Side-chain changes in a minibinder against a bacterial RiboL-PSP-HEPN domain-containing protein

Target sequence: MFNNSELNIQYNRIQQLIVKAKEFEPDDELRSHLTKYICVLCSGFIENSVFHAFSDIAENSCDSSVVLTYAKSQLFKIQNANSEKIRALAKSFNPEWHDVIRDYMQEENRGAAINYILKDRHNIAHGRDSDITIIKLEDYLNKTVEVIQYIENELNANEASA

Starting minibinder: SERDRIAEILEIYVQKLPAGLRGWSPEGKREYLAREAELFRSALHKRGMDDVFRTFKAALNAAFGL

Backbone model:
């Protein structure tokens, strides 16, 4: 699924919770509370997956441990990795990547899905109401995964061309 | 059973929540945890599952050093 084994474990646990949350009736308050909690987990997954996807690109592109250590320290500082930040990060590695990832994010509203999860997580963190449903959250997570897999599979394909 | 299913879900929740709150301030974590714990307490109480909540709360406290 993902190149990083801890990401696969994290993703599988989120999916297990989504399946279990769906076992409650749509109007059950436990389903609503679980959905908000799963949204928080999804936001953490987004940040971890962005860090690992671009760390892999850096590792595959660089033999210098000193430069790589610095690059990873900068990647680790990224918080609230919304679609704009992900595009900017891709551009910082290769300016040509900006337009291709932007276009991919525009397709199927993949960028909007990432942004929705992060925005809803901020609302939840501040005790504001959230109307996200488990069905919507699952859809947004699936689109987020498509973006992460695009970065891992298509941007890393630069190795084959190099 | 429903009781066992809910207990399993809450166990997974506690195991993964520290990663989900990565980067949050200590105060933000405390406030979030207090709000969510009360929401779960109320929902579980209505179901006659106060014992499930006590186990969940103890695990939550242990995970965050409370």
């Amino acid at each position: 699924m993902f190149n990083n084994s801890e990401l696969n474990i994290q993703y599988n646990r989120i999916q297990q919770l989504i399946v279990k949350a769906k076992e409650f009736e749509p109007d059950d308050e436990l389903r609503s509370h679980l959905t908000k909690y799963i949204c928080v987990l999804c936001s953490g997954f987004i940040e971890n997956s962005v860090f690992h996807a671009f760390s892999d690109i850096a590792e595959n592109s660089c033999d210098s441990s000193v430069v790589l250590t610095y690059a990873k320290s900068q990647l680790f500082k990224i918080q609230n990795a919304n679609s704009e930040k992900i595009r900017a990060l891709a551009k910082s590695f290769n300016p040509e990547w900006h337009d291709v990832i932007r276009d991919y994010m525009q397709e199927e509203n993949r960028g909007a899905a990432i942004n929705y999860i992060l925005k809803d997580r901020h609302n939840i963190a501040h005790g504001r109401d959230s109307d996200i449903t488990i069905i919507k959250l699952e859809d947004y997570l699936n689109k987020t995964v498509e973006v992460i897999q695009y970065i891992e599979n298509e941007l890393n394909a630069n190795e084959a061309s190099a | 059973s429903e009781r066992d299913r809910i207990a399993e879900i809450l166990e997974i929740y506690v195991q993964k929540l520290p990663a989900g709150l990565r980067g949050w301030s200590p105060e933000g974590k405390r406030e979030y945890l207090a709000r969510e714990a009360e929401l779960f307490r109320s929902a579980l109480h209505k179901r006659g599952m106060d014992d499930v909540f006590r186990t969940f709360k103890a695990a939550l406290n242990a995970a965050f050093g409370l």

The site is mostly helical. Binder helix 1 lies against target L17, K20, F24, Y37 and L41, the following loop reaches target E47, N48 and R121, and helix 2 meets target residues around H33 and A125. The structures and all effects on binding described here come from computational prediction, and none is measured. Each variant alters binder residues in the working design, the best design up to that point.

1. R5->F + R35->S. R5 in helix 1 forms a salt bridge with target E23, while R35 in helix 2 hydrogen-bonds to the backbone of target I124 and A125 and rests against G127. Predicted affinity falls. The variant has no reliably modelled binding position, possibly because both polar anchors are gone, though their effects cannot be separated here.

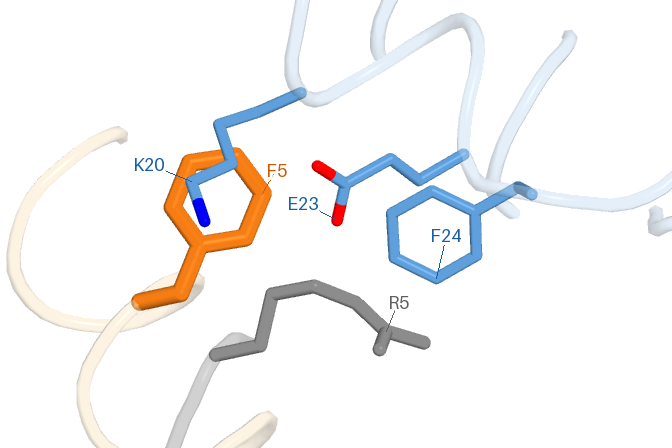
R5->F near target K20, E23 and F24, with the old side chain gray, the new one orange and target residues blue. In every panel, a dashed line is a polar contact in that particular model; only those that persist from model to model count as bonds in the text.

2. I12->K. I12 in helix 1 lies against target L17. The change is predicted to be deleterious, and the binder's placement becomes uncertain. A charged lysine is probably a poor partner for the nonpolar leucine.

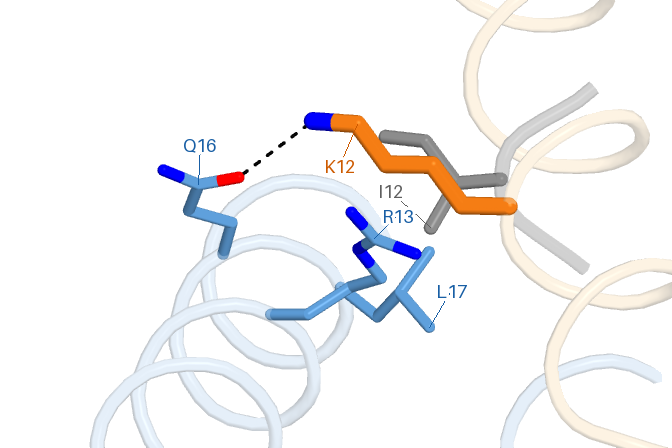
I12->K beside target R13, Q16 and L17.

3. E8->D + R22->K. E8 in helix 1 pairs with target K20, and loop residue R22 forms a salt bridge with target E47 and a hydrogen bond to N48. Together the changes are predicted to be neutral and are not kept. The shorter D8 makes no lasting contact and K22 leans on target F76, suggesting that the original polar links add little.

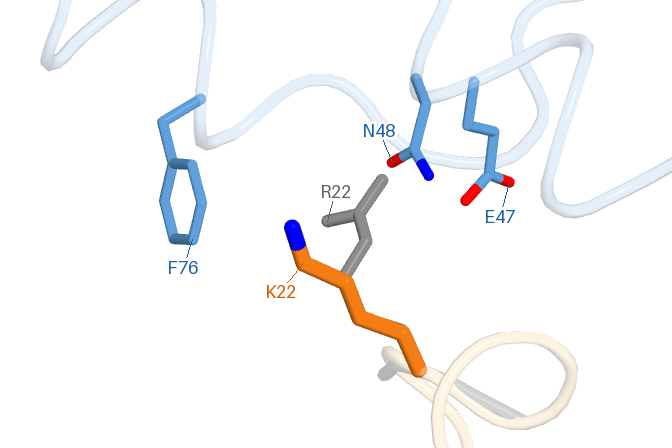
R22->K with target E47, N48 and F76.

4. Y13->L. Y13 in helix 1 meets target Y37 through packing and a hydrogen bond involving the backbone. Predicted affinity rises sharply, and this becomes the working design. L13 contacts both target L17 and Y37, although that hydrogen bond and the one from binder R22 to target N48 disappear. Leucine probably fits this hydrophobic patch better than the larger, more polar tyrosine.

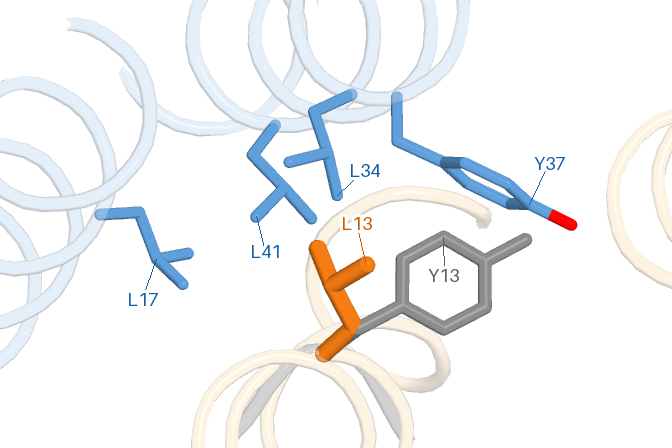
Y13->L among target L17, L34, Y37 and L41.

5. R5->V. R5 pairs its charge with target E23. The variant is expected to be a much weaker binder. Valine only grazes E23, and since this change is made alone, the missing salt bridge is a likely cause.

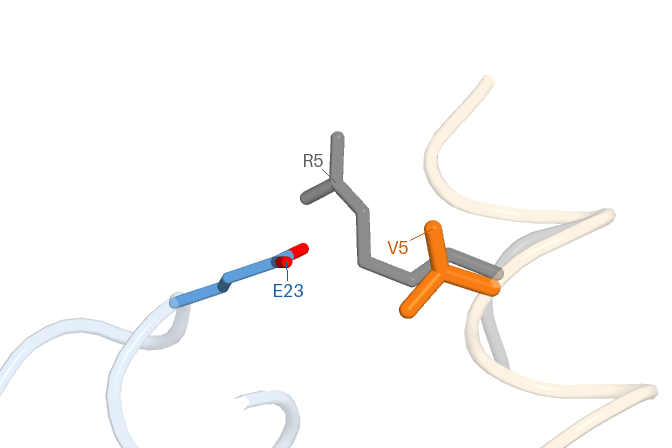
R5->V opposite target E23.

6. L13->I + R47->Y. L13 sits against target L17 and Y37, and R47 in helix 2 forms a salt bridge with target D28. Predicted affinity falls steeply, and no dependable arrangement of the complex emerges. Isoleucine's branch near the backbone may fit poorly, and tyrosine cannot supply the charge, so either change or both could be responsible.

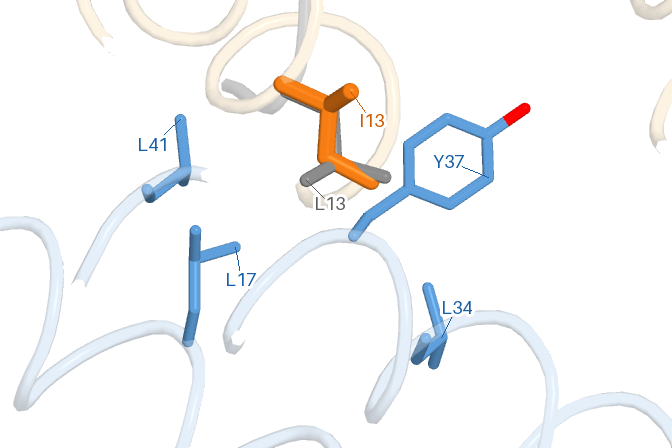
L13->I among target L17, L34, Y37 and L41.

7. R35->F + F56->R. R35 bonds to the target backbone at I124 and A125, whereas F56 in helix 3 only brushes target Y37. The pair is predicted to be strongly deleterious. The binder cannot be placed with confidence. Phenylalanine cannot donate arginine's hydrogen bonds, and a charge at position 56 might disturb the binder's own fold.

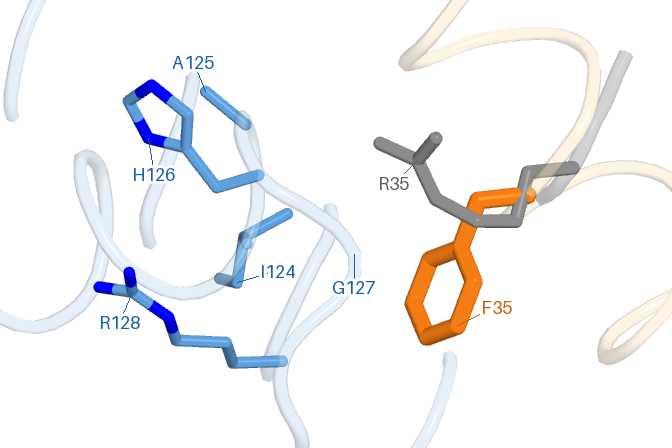
R35->F beside target I124, A125, H126, G127 and R128.

8. R35->T + L39->T. R35 holds the same stretch of target backbone, and L39, a turn further along helix 2, rests on target H33. A weaker binder is expected. T35 has no persistent contact, while T39 stays on H33 and adds a backbone hydrogen bond. Elsewhere, binder L17, R22 and E36 gain contacts with target L41, N48 and I124, respectively. These may not offset the loss of arginine's reach, and two threonines may also destabilize the helix.

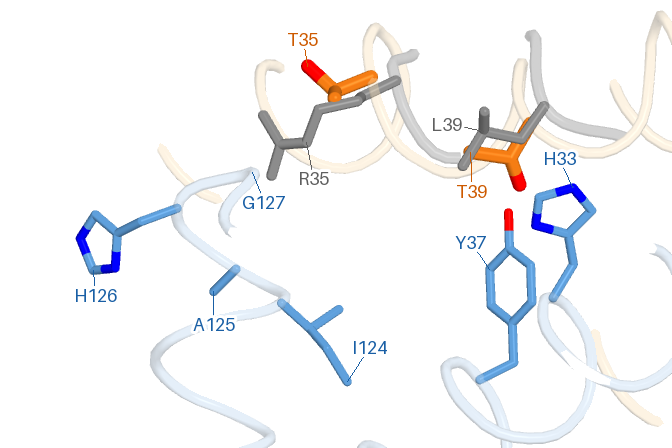
R35->T + L39->T with target H33, Y37 and I124 through G127.

9. A37->F. Binder A37 in helix 2 makes only marginal contact with target Y37. Predicted affinity falls by a large margin. F37 is just as marginal, so the contacts do not explain the result. The ring may crowd the binder's own helices.

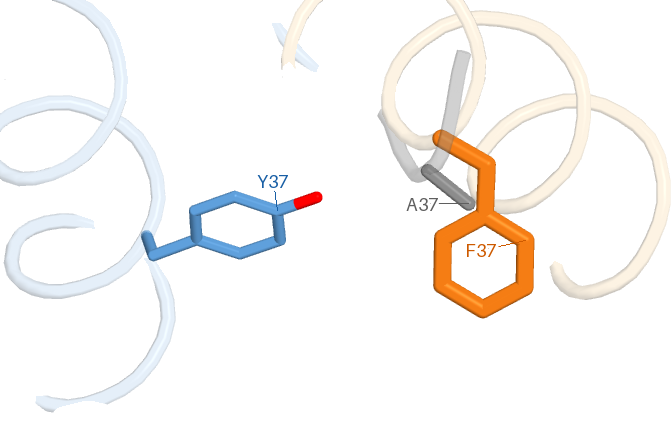
A37->F near target Y37.

10. L39->D + F40->I. In helix 2, L39 touches target H33, and F40 spans target L30, H33, L34 and Y37. The combination is predicted to be beneficial, and both changes enter the working design. D39 retains H33 and gains a salt bridge with target K36, while I40 keeps only Y37. The new charge pair or the reduced bulk could account for the gain, but neither is tested alone.

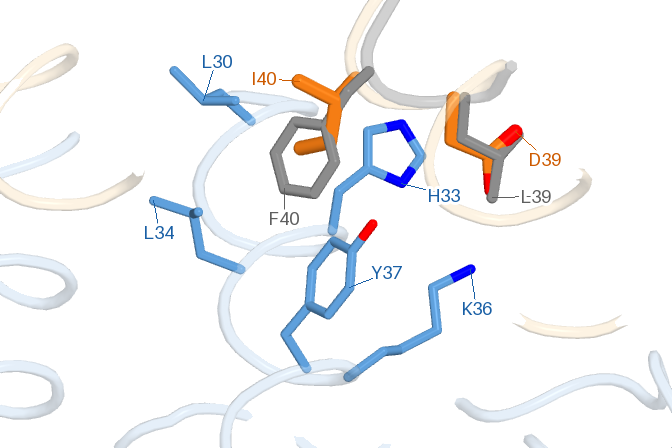
L39->D + F40->I against target L30, H33, L34, K36 and Y37.

11. A37->I. Binder A37 still scarcely reaches target Y37. This variant is expected to be a weaker binder. I37 finds no stable target contact. As with phenylalanine, the interface offers little explanation, and the position may simply need a small residue.

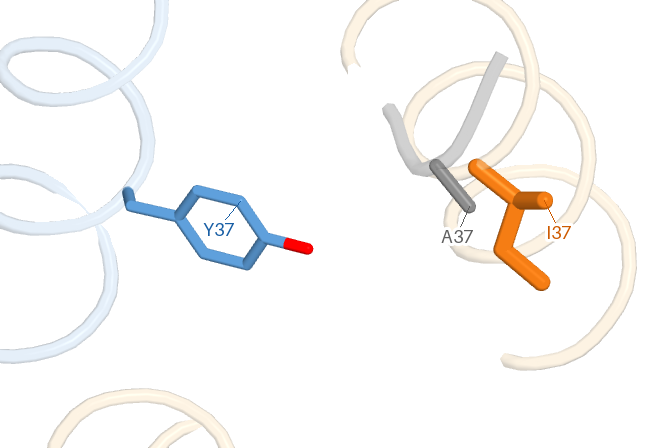
A37->I near target Y37.

12. R5->K + R35->E. R5 lies against target E23 in a salt bridge, and R35 engages target I124, A125 and G127. Predicted affinity falls. K5 preserves the bridge, but E35 loses the hydrogen bonds and only skims G127. Glutamate cannot donate to backbone carbonyls, which makes position 35 the likelier cause, although a cost from lysine is not excluded.

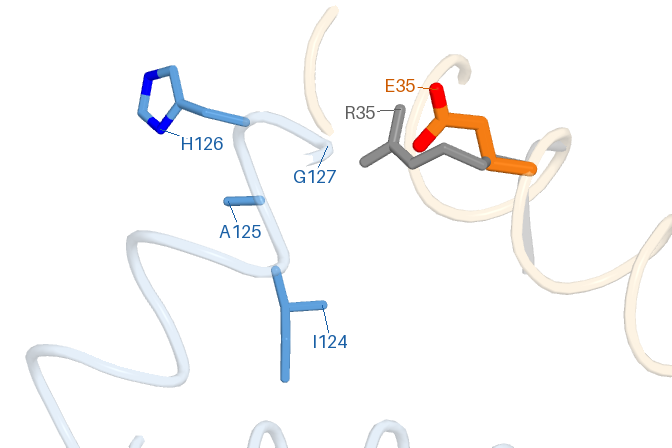
R35->E beside target I124, A125, H126 and G127.

13. K16->A. K16 in helix 1 contacts target R13 and L41, with its positive charge close to that of R13. The change is predicted to be strongly beneficial and is carried forward. A16 keeps both contacts, binder A19 gains packing with target Q10 and a backbone hydrogen bond to N48, and binder R22 also settles against N48. Relieving the repulsion probably lets this end of the helix seat more closely.

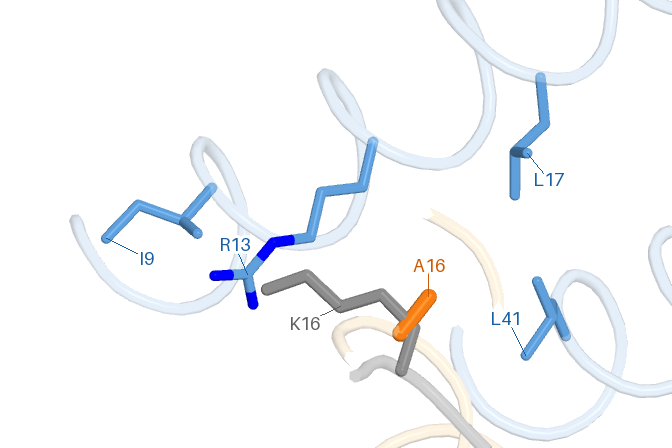
K16->A with target I9, R13, L17 and L41.

14. G20->N. G20, late in helix 1, lightly touches target Q10, V40, L41 and G44. The predicted effect is deleterious. N20 presses against target L41 and G44 and bonds to the backbone of F45, but binder A19 and R22 lose their packing with target Q10 and N48, respectively. The added side chain may wedge the surfaces apart.

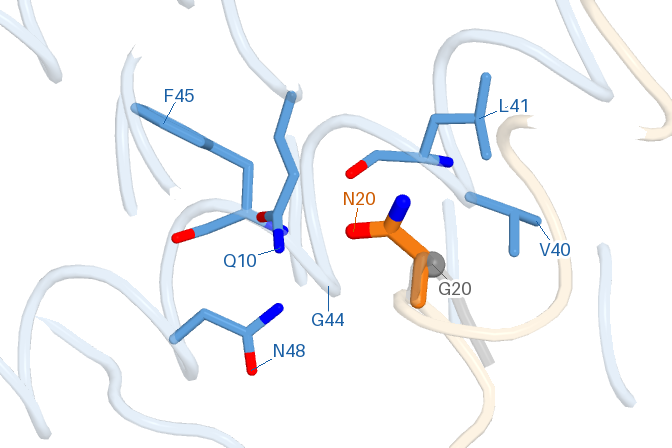
G20->N among target Q10, V40, L41, G44, F45 and N48.

15. R22->Q. R22 now lies against target N48 and F76, hydrogen-bonding to N48 and to the F76 backbone. Predicted affinity is essentially unchanged, and the working design keeps arginine. Q22 hardly reaches either residue, which suggests that these loop contacts are dispensable.

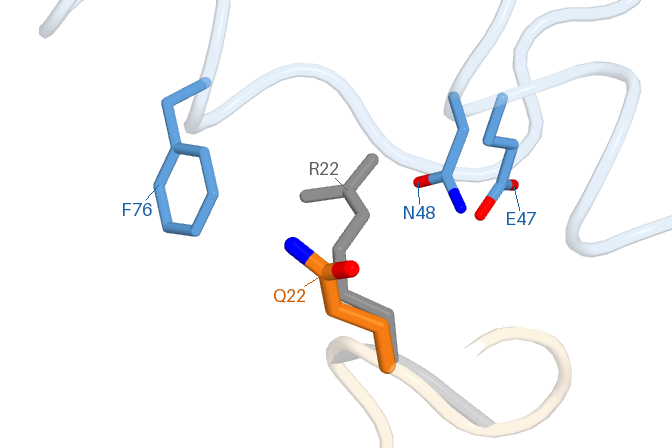
R22->Q with target E47, N48 and F76.

16. L10->I. L10 in helix 1 has a glancing contact with target L34. The change is predicted to be neutral and is not adopted. I10 makes no consistent target contact, and there is probably little to lose at this position.

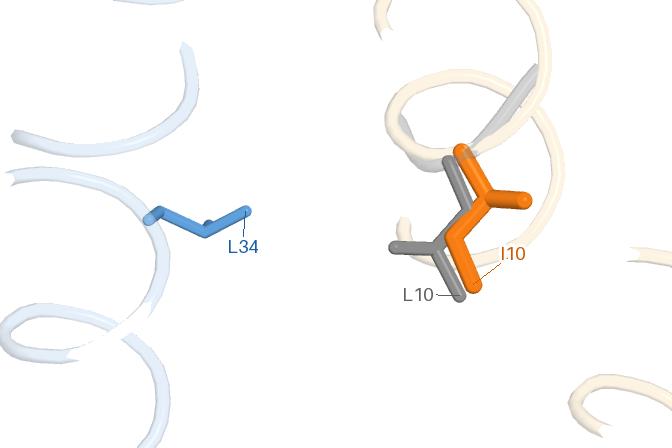
L10->I near target L34.

17. R22->E. This reverses the charge of the loop residue that contacts target N48 and F76. Predicted affinity holds about level, and R22 stays. E22 only brushes N48, and binder A19 loses its hydrogen bond to that residue. Tolerance of lysine, glutamine and glutamate implies that charge matters little here.

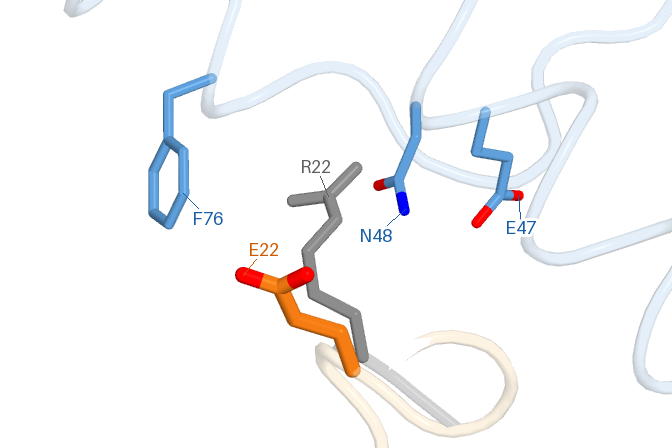
R22->E with target E47, N48 and F76.

18. D39->Q. D39 rests on target H33 and pairs with K36. The variant is expected to bind about equally well, so aspartate remains. Q39 keeps the H33 packing and hydrogen-bonds to both residues, while binder R22 loses its packing with target N48. Neutral hydrogen bonds apparently can stand in for the salt bridge.

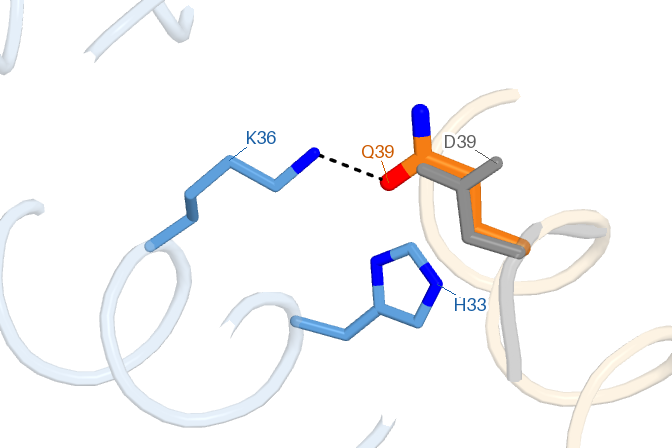
D39->Q beside target H33 and K36.

The best design carries Y13->L + K16->A + L39->D + F40->I. Its interface is modelled with confidence, and it is expected to be a much stronger binder than the starting design.

Final sequence: SERDRIAEILEILVQALPAGLRGWSPEGKREYLAREAEDIRSALHKRGMDDVFRTFKAALNAAFGL

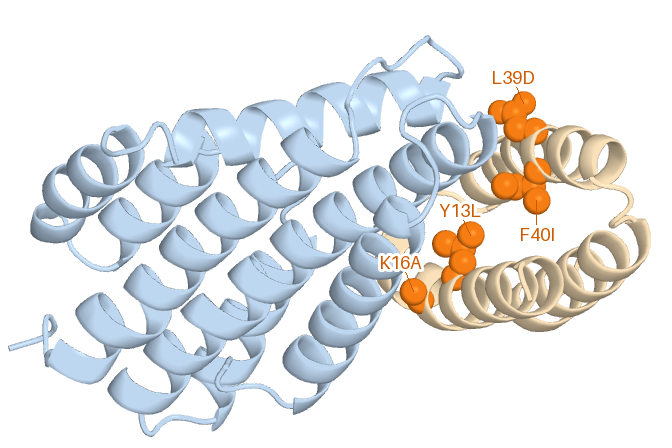
The final complex, with the target pale blue, the binder pale orange and side chains that differ from the start as orange spheres.

Against this target, the predictions favor a hydrophobic center with polar anchors around it. Binder I12 and L13 cover target L17, and L13 also meets target Y37. Lysine at 12 and tyrosine at 13 are disfavored. Position 16 does best with small, uncharged alanine, avoiding a positive charge beside target R13. Around this center, the predictions favor a positive residue at 5 facing target E23, and probably arginine at 35 to reach the backbone of target I124 and A125, though position 35 is only varied alongside others. Support for binder R47 opposite target D28 is similarly indirect.

Aspartate or glutamine at 39, combined with isoleucine at 40, is predicted to suit target H33, K36 and Y37. Binder G20 and A37 are best left small, since added bulk lowers predicted affinity even when it creates contacts. Position 22 accepts polar residues of either charge or none, and position 10 tolerates isoleucine in place of leucine.